The surface that this binder covers is a largely nonpolar patch of helices and neighbouring loops on a sugar ABC transporter substrate-binding protein from Actinomycetes. Aromatic and aliphatic side chains lie there among alanines and glycines, whose small size leaves the backbone within reach. The binder is a helical minibinder of 66 residues.

Target sequence: MRSRQSYRTEQVEQDKNVHPKQEPSFLPLTVGVAQSAATGSALLRERVGEVRRCAEAADSAAAGCWAALLGGCQSAERKDLPSRLRALVEATSGYVGAGCWAVSPHRRRVAEAQLRINDAVREGDGAEFAEAFVGYDQAIATAVVSVQSNVESPTP

Starting binder sequence: SELSPEEHARSVAGMRSSFREFRERPAGRGATDDDVREVESALDEFERTGNERRAAYVMFRVWARR

Predicted complex (target, then binder):
Amino acid sequence: MRSRQSYRTEQVEQDKNVHPKQEPSFLPLTVGVAQSAATGSALLRERVGEVRRCAEAADSAAAGCWAALLGGCQSAERKDLPSRLRALVEATSGYVGAGCWAVSPHRRRVAEAQLRINDAVREGDGAEFAEAFVGYDQAIATAVVSVQSNVESPTP
Amino acid sequence: SELSPEEHARSVAGMRSSFREFRERPAGRGATDDDVREVESALDEFERTGNERRAAYVMFRVWARR
Repeated sequence: MRSRQSYRTEQVEQDKNVHPKQEPSFLPLTVGVAQSAATGSALLRERVGEVRRCAEAADSAAAGCWAALLGGCQSAERKDLPSRLRALVEATSGYVGAGCWAVSPHRRRVAEAQLRINDAVREGDGAEFAEAFVGYDQAIATAVVSVQSNVESPTP
Repeated sequence: SELSPEEHARSVAGMRSSFREFRERPAGRGATDDDVREVESALDEFERTGNERRAAYVMFRVWARR
């Protein structure tokens, strides 16, 4: 059975030797929605870029914190993680709009998840850390996506 | 900062122990034979090369899926 593929298509396929970029592991939804956000405003593009940068920094800290919880050895990222999660929340507020964020049910879900993450780290509870972090990612990502649904509000 | 040799060995041993305990619990029933092989491969690589992030990622994915 012959597809539409040809000898030249196989050459193009074999030319994919670009090394993979670092993938987010703990905040994949948030990085993904921030990366794919469609906005015509230069200001909103910069703000969602800040969300992405903060999410990537928090993801890196989460990886170290998770490894330390499982292995019990490393503590540096444990100290960094809370502040990086707070920075991500602040970036999210700036993109969503502080007024919209203040009344958002996602703000409450994020705050609750952050407390659960902090408690899981203190108690060394990896299962709780994983569950709370998934919830944190989902809540932030949902708030970021909602900005695209409110297209008439983003620019003065 | 990088792990010292002692921190590295302790982290590897701790992660292996954590995965063993996870598999013994009902929550660990979601781990397939392929998941187990991937986690063990990642831990072997971590032990050999210090690639902690891949090991952490693979374990997180298995734990979150249950």

All structures and effects on binding described here come from computation, and none is measured.

In the starting design, the binder's first helix sets Arg10 against target Cys73, Met15 against target Ala67 and Leu70, and Ser18 against Leu70, with a hydrogen bond to its backbone. From the binder's fourth helix, Met59 and Trp63 also meet Leu70, while Phe60 and Trp63 rest on target Trp66 and the backbone of Ala56 hydrogen-bonds to it. Binder Tyr57 touches target Ser25, and binder Arg53 forms a salt bridge with target Asp59.

Each candidate makes one replacement in the binder and is compared with the running best, which at first is the starting design.

What happens when Ser18Asp puts a negative charge in the first helix?

Result: Predicted binding is reduced. Serine hydrogen-bonds to the backbone of target Leu70, whereas the aspartate variant cannot be placed reliably on the target. A hydroxyl can donate a hydrogen bond and a carboxylate cannot, so aspartate may be a poor partner for the backbone oxygens nearby.

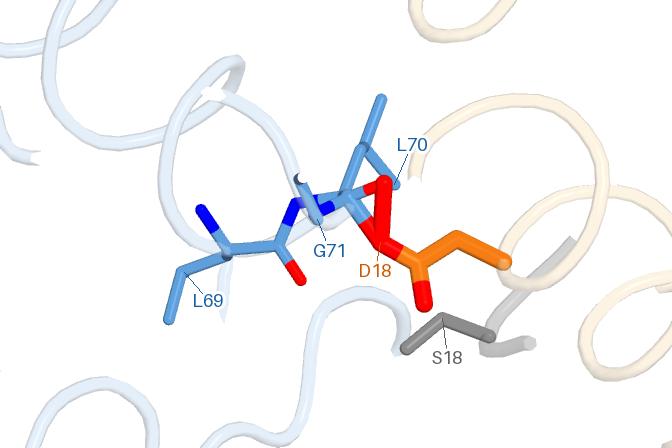
Ser18Asp beside target Leu69, Leu70 and Gly71, with the old side chain in gray, the new one in orange and target residues in blue. The close-ups each come from a single predicted structure, whose polar contacts are dashed; the text counts only contacts that most of the models share.

How does Phe60Leu fare, exchanging a ring in the fourth helix for a smaller nonpolar group?

Result: The predicted effect is negative. Phe60 lies among target Phe26, Trp66, Ala130 and Val134, and no dependable arrangement emerges with leucine. The aromatic residues of this patch probably favor a broad, flat partner.

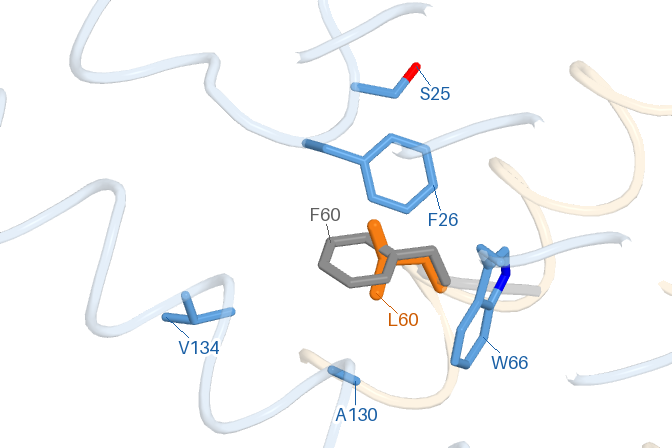
Phe60Leu, with the variant laid onto the earlier design's pose, near target Ser25, Phe26, Trp66, Ala130 and Val134.

What does Trp63Phe do, fitting a smaller aromatic group one turn further along?

Result: Predicted binding is greatly improved, and this candidate becomes the running best. Phenylalanine meets the same target residues as tryptophan: Trp66, Leu70, Gly126 and Ala127. The contacts therefore do not explain the gain, although a compact ring may sit more easily against this surface.

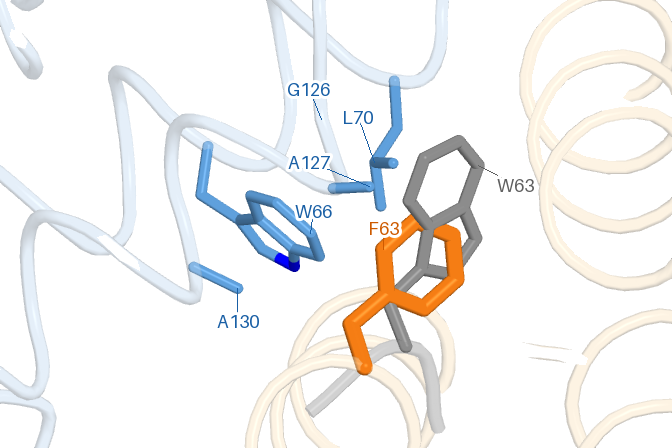
Trp63Phe among target Trp66, Leu70, Gly126, Ala127 and Ala130.

With Phe63 carried forward, what follows from making that position aliphatic with Phe63Ile?

Result: The replacement is predicted to be severely damaging. The ring spans target Trp66, Leu70, Gly126 and Ala127, while isoleucine yields no trustworthy complex. Its branched shape may be unable to cover the same area.

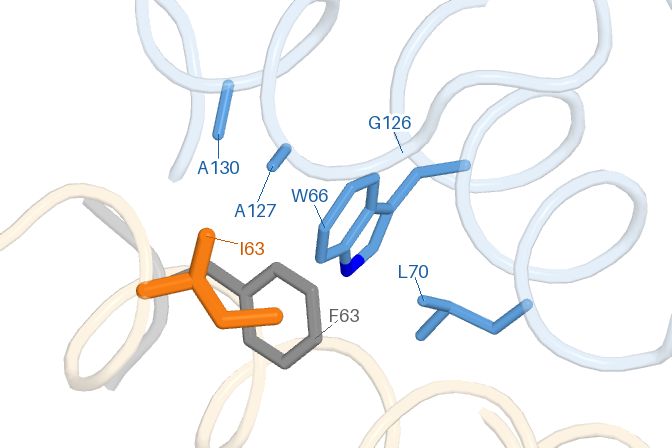
Phe63Ile with target Trp66, Leu70, Gly126, Ala127 and Ala130.

How does the fourth helix take the long, positively charged side chain of Phe60Arg?

Result: The predicted effect is strongly negative. In the running best, Phe60 touches target Phe26, Trp66, Phe129, Ala130 and Phe133. With arginine the binder's placement is uncertain, plausibly because burying a charge among these nonpolar groups is costly.

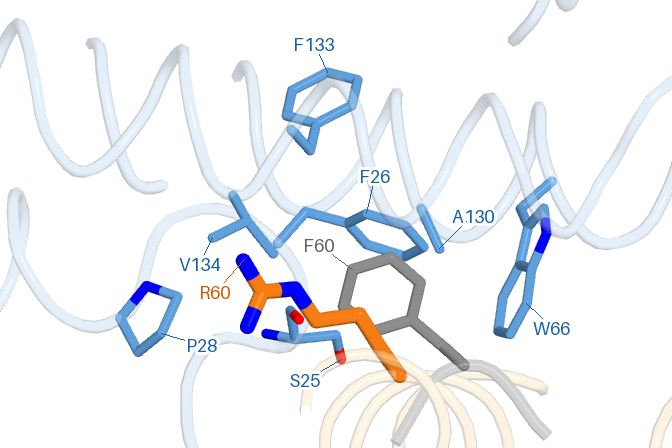
Phe60Arg near target Ser25, Phe26, Pro28, Trp66, Ala130, Phe133 and Val134.

What comes of Ser18Tyr, which keeps a hydroxyl but mounts it on a ring?

Result: Predicted binding is sharply reduced. Serine sits close enough to bond with the backbone of target Leu70, and the tyrosine variant has no well-defined position. Tyrosine holds its hydroxyl much further out, so it probably cannot take over that role.

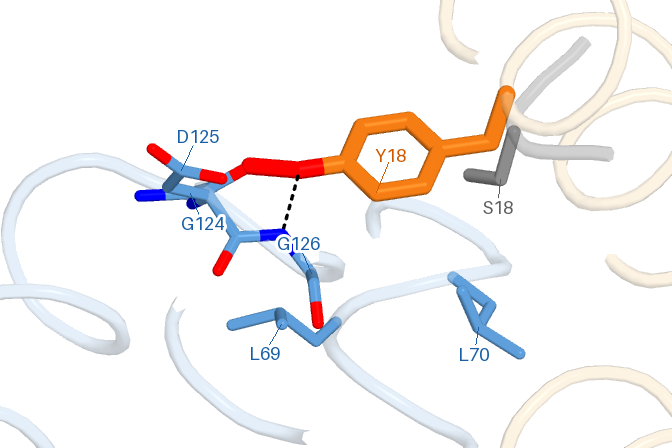
Ser18Tyr with target Leu69, Leu70, Gly124, Asp125 and Gly126.

And Ser18Met, with a flexible, nonpolar chain at the same place?

Result: This is predicted to be highly damaging. Methionine's side chain cannot donate the hydrogen bond that serine offers to target Leu70, and no reliable complex is found. Both lost polarity and added length may contribute.

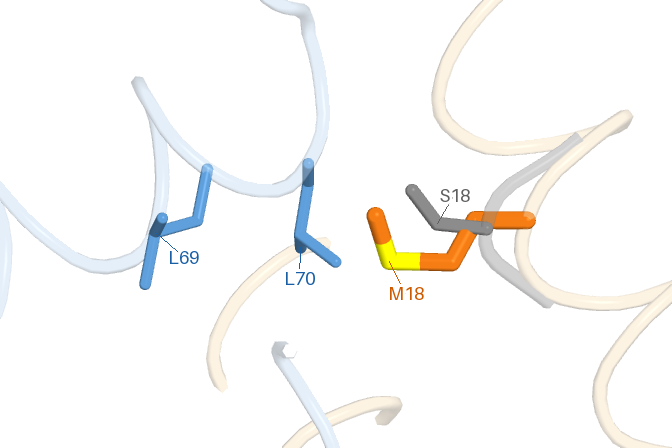
Ser18Met beside target Leu69 and Leu70.

What is the effect of Met15Phe, an aromatic replacement one turn earlier in the first helix?

Result: The predicted effect is strongly positive, and Phe15 joins Phe63 in the running best. Like methionine, it touches target Ala67 and Leu70 and makes a backbone-to-backbone hydrogen bond with Leu70. It also reaches target Gly71 as the binder repositions. Glycine has no side chain, so a flat ring can lie close to it, which may account for the gain.

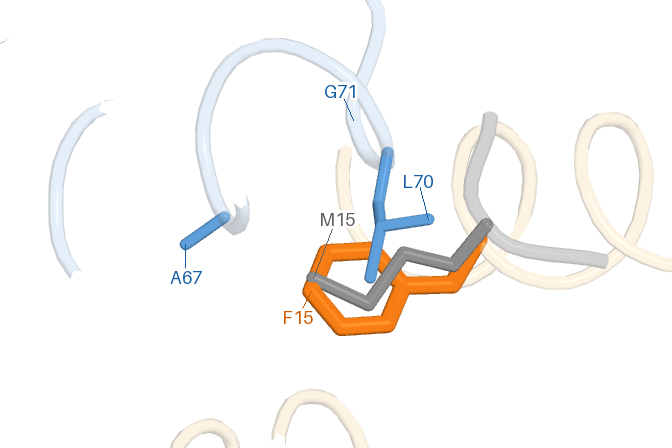
Met15Phe against target Ala67, Leu70 and Gly71.

How does Phe15Leu compare, keeping this position nonpolar without the ring?

Result: Predicted binding is greatly reduced. The binder shifts and leucine touches only target Leu70, losing Ala67, Gly71 and the backbone hydrogen bond. That loss suggests a side chain can help hold its own backbone in bonding position.

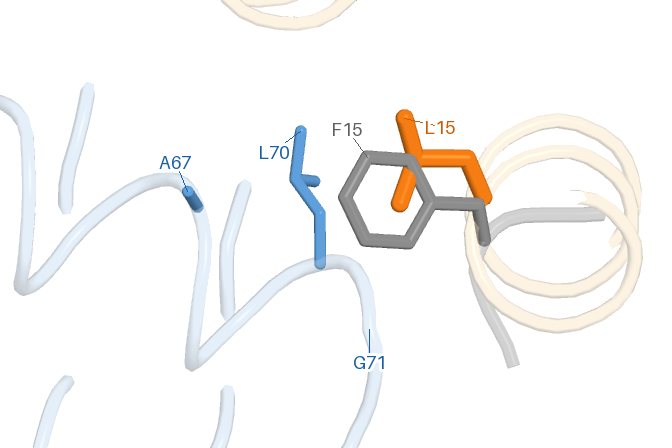
Phe15Leu with target Ala67, Leu70 and Gly71.

What happens when Arg25Val removes a charge from the loop after the first helix?

Result: The replacement is predicted to be tolerated, with no clear gain, so the running best keeps Arg25. Arginine forms a salt bridge with target Asp125 and touches Ala127, whereas valine makes no lasting contact. The bridge seems to contribute little, as is common when water competes for the charges.

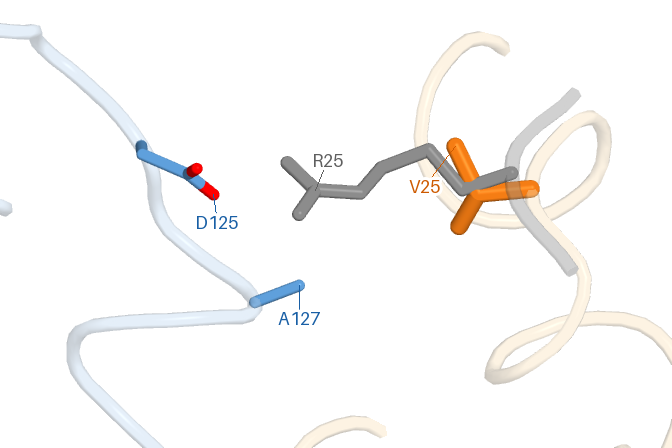
Arg25Val near target Asp125 and Ala127.

Where does Phe15Val lead, with a short, branched side chain in the first helix?

Result: The predicted effect is heavily negative. Phenylalanine covers target Ala67, Leu70 and Gly71, but the valine variant cannot be positioned with confidence. Valine probably lacks the reach, and it is also less suited to helices.

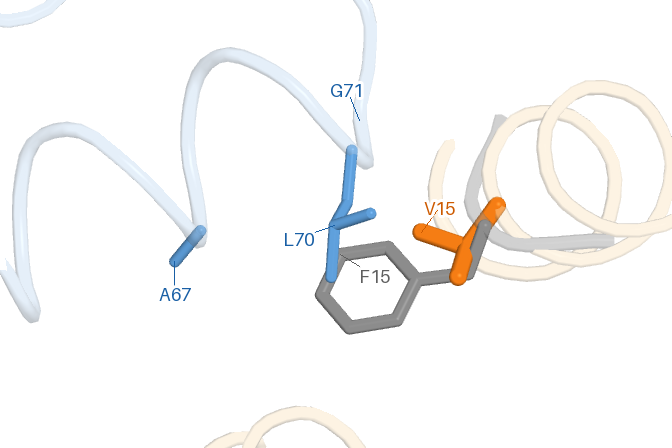
Phe15Val, with the variant laid onto the earlier design's pose, beside target Ala67, Leu70 and Gly71.

What does the same side chain do in the fourth helix, as Phe60Val?

Result: Predicted binding is much reduced. Phe60 nestles against target Phe26, Trp66, Phe129 and Ala130, and valine gives no dependable arrangement. Taken with leucine and arginine, this suggests that the site wants a large, uncharged ring.

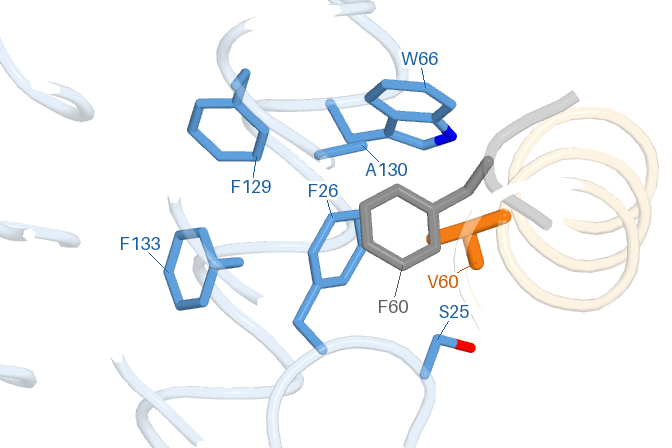
Phe60Val among target Ser25, Phe26, Trp66, Phe129, Ala130 and Phe133.

How does the design respond to Gly50Pro, which stiffens the loop before the fourth helix?

Result: Predicted binding is essentially unchanged, and Gly50 stays. Neither residue has a persistent contact with the target. The binder moves on the surface, but the loop appears to accept very different backbone preferences.

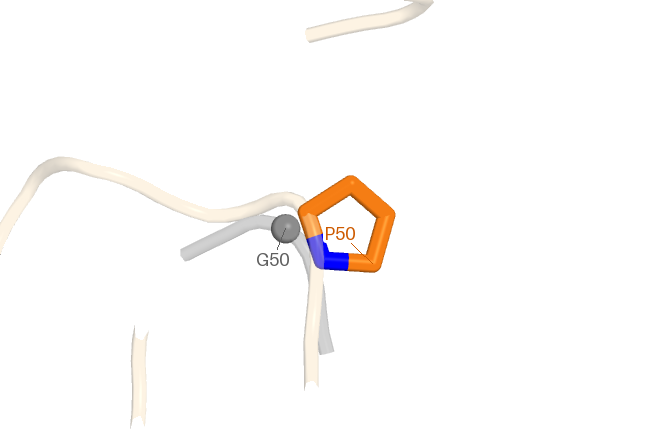
Gly50Pro, with no target residue near enough to be drawn.

What about Ser18Ile, a branched hydrocarbon in place of the small polar residue?

Result: It is predicted to be very damaging. Isoleucine lacks a group to replace serine's bond with the backbone of target Leu70, and the complex is left poorly defined. As with methionine, nonpolar bulk seems ill suited to facing polar backbone atoms.

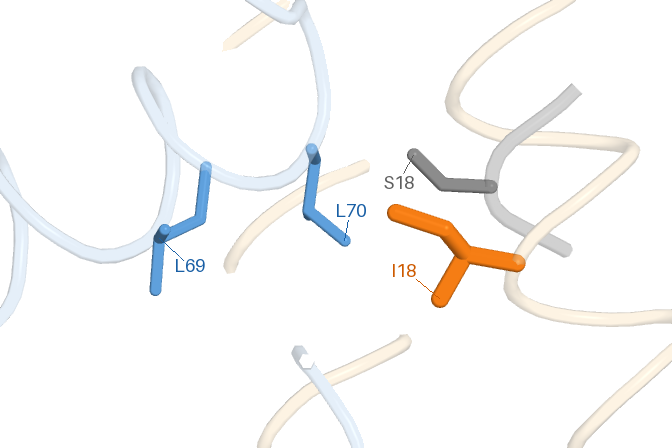
Ser18Ile beside target Leu69 and Leu70.

What follows when Met59Val shortens a side chain in the fourth helix?

Result: Predicted binding is reduced. Methionine rests on target Leu70, and valine touches both Leu70 and Trp66, so the contacts alone do not explain the decline. Valine's lower preference for helices, or a less adaptable fit, may be responsible.

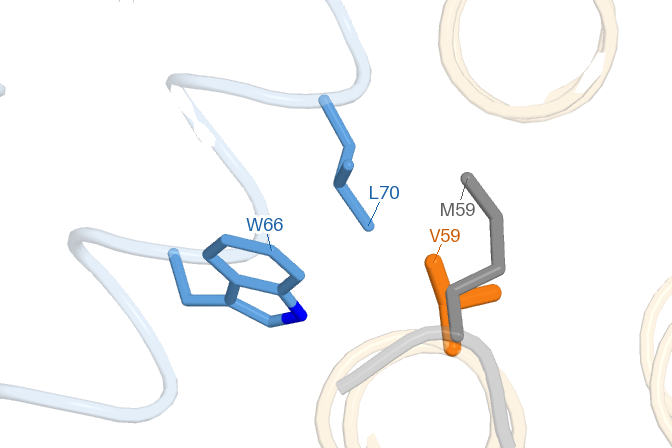
Met59Val with target Trp66 and Leu70.

How does Ser18Tyr behave now that the running best carries Phe15?

Result: The predicted effect is again strongly negative. This time the binder settles in a shifted position, where tyrosine touches target Leu69, Leu70 and Gly126 and hydrogen-bonds to the backbone of Gly124 instead of Leu70. Making room for the ring may compromise the fit elsewhere, so wider contact need not mean a better design.

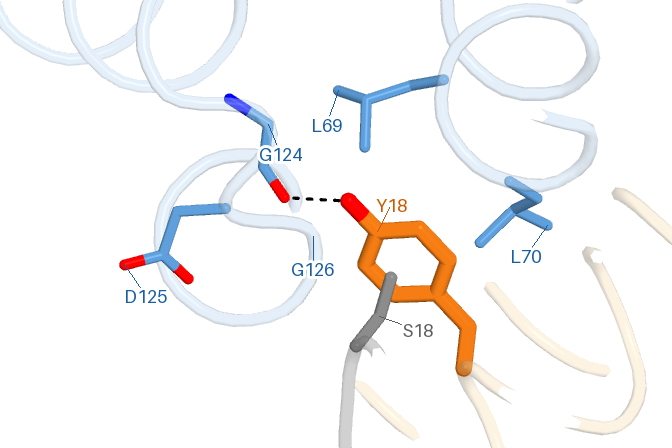
Ser18Tyr near target Leu69, Leu70, Gly124, Asp125 and Gly126.

What does Arg25Lys change, swapping one positive loop residue for another?

Result: Predicted binding is about the same, and Arg25 remains. Lysine keeps the salt bridge with target Asp125 but loses contact with Ala127 as the binder shifts. Together with the valine candidate, this points to a permissive position.

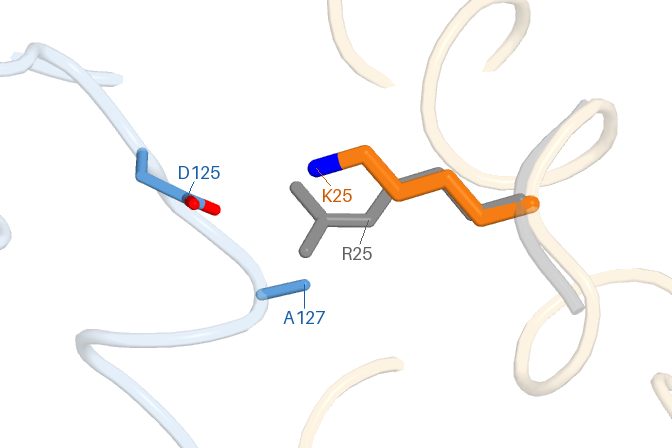
Arg25Lys beside target Asp125 and Ala127.

What happens when Phe15Arg brings a positive charge into the first helix?

Result: The replacement is predicted to be severely damaging. In an altered pose, arginine retains both the contact and the backbone hydrogen bond with target Leu70, but loses Ala67 and Gly71. The bond alone is apparently insufficient without the ring's broad nonpolar face.

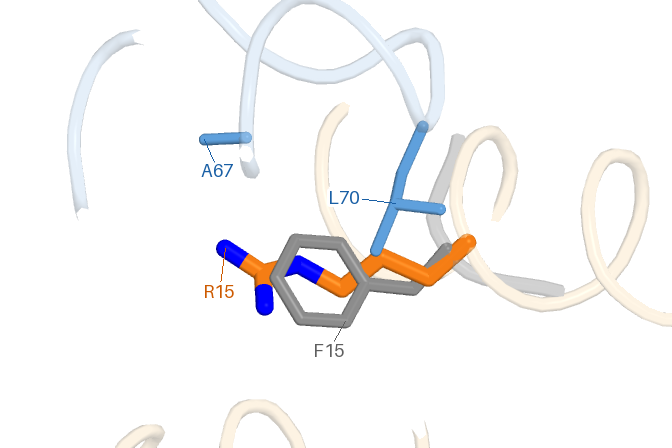
Phe15Arg, with the old binder laid onto the new pose, near target Ala67 and Leu70.

How does Ser18Asn fare, replacing the hydroxyl with a neutral amide?

Result: It is predicted to be advantageous, and this candidate becomes the running best. Asparagine still touches target Leu70, but trades serine's hydrogen bond there for bonds to the backbone of target Gly124 and Gly126. The binder shifts, and its Phe15 loses contact with target Ala67. Asparagine is close to aspartate in size, so its neutrality and ability to donate hydrogen bonds probably matter, though the two are tested in different backgrounds.

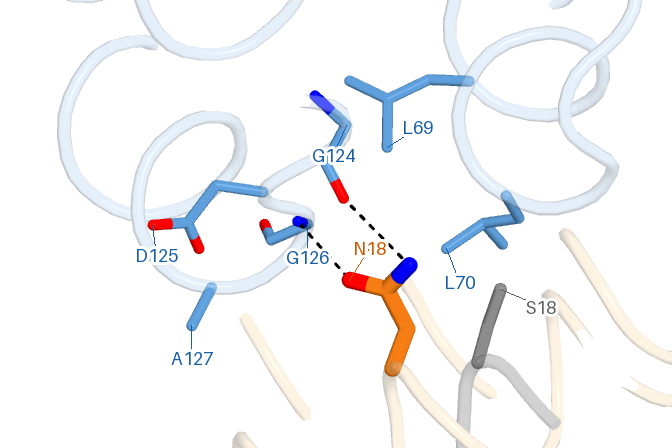
Ser18Asn among target Leu69, Leu70, Gly124, Asp125, Gly126 and Ala127.

The best design overall is Met15Phe+Ser18Asn+Trp63Phe. Its predicted binding is greatly improved over the start, and its interface is modelled with confidence.

Final binder sequence: SELSPEEHARSVAGFRSNFREFRERPAGRGATDDDVREVESALDEFERTGNERRAAYVMFRVFARR

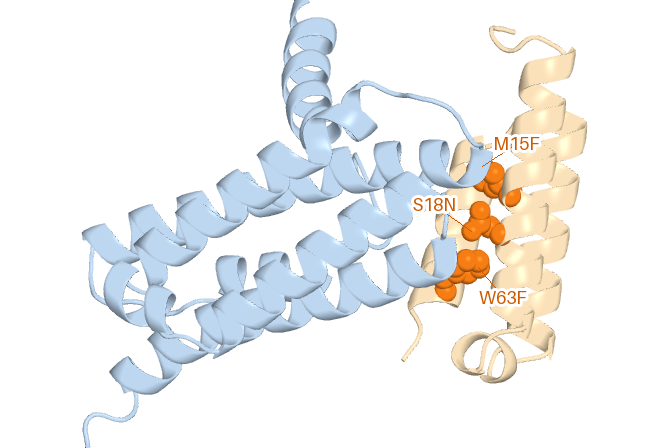
The whole final complex, with the target in pale blue, the binder in pale orange and the side chains of Met15Phe+Ser18Asn+Trp63Phe as orange spheres.

Against this target, the predictions favor phenylalanine at binder positions 15, 60 and 63. Phe15 covers target Leu70 and Gly71, Phe60 sits among target Phe26, Trp66, Phe129 and Ala130, and Phe63 lies against target Trp66, Gly126 and Ala127. Position 18 does best with a small, neutral hydrogen-bond donor facing the target backbone, with asparagine ahead of serine. At position 59, methionine is preferred to valine against target Leu70. Binder loop positions 25 and 50 tolerate the replacements tried without gaining from them.

The predictions argue against smaller aliphatic side chains in place of the three rings, arginine at 15 or 60, the larger tryptophan at 63, and an acidic, bulky or nonpolar residue at 18.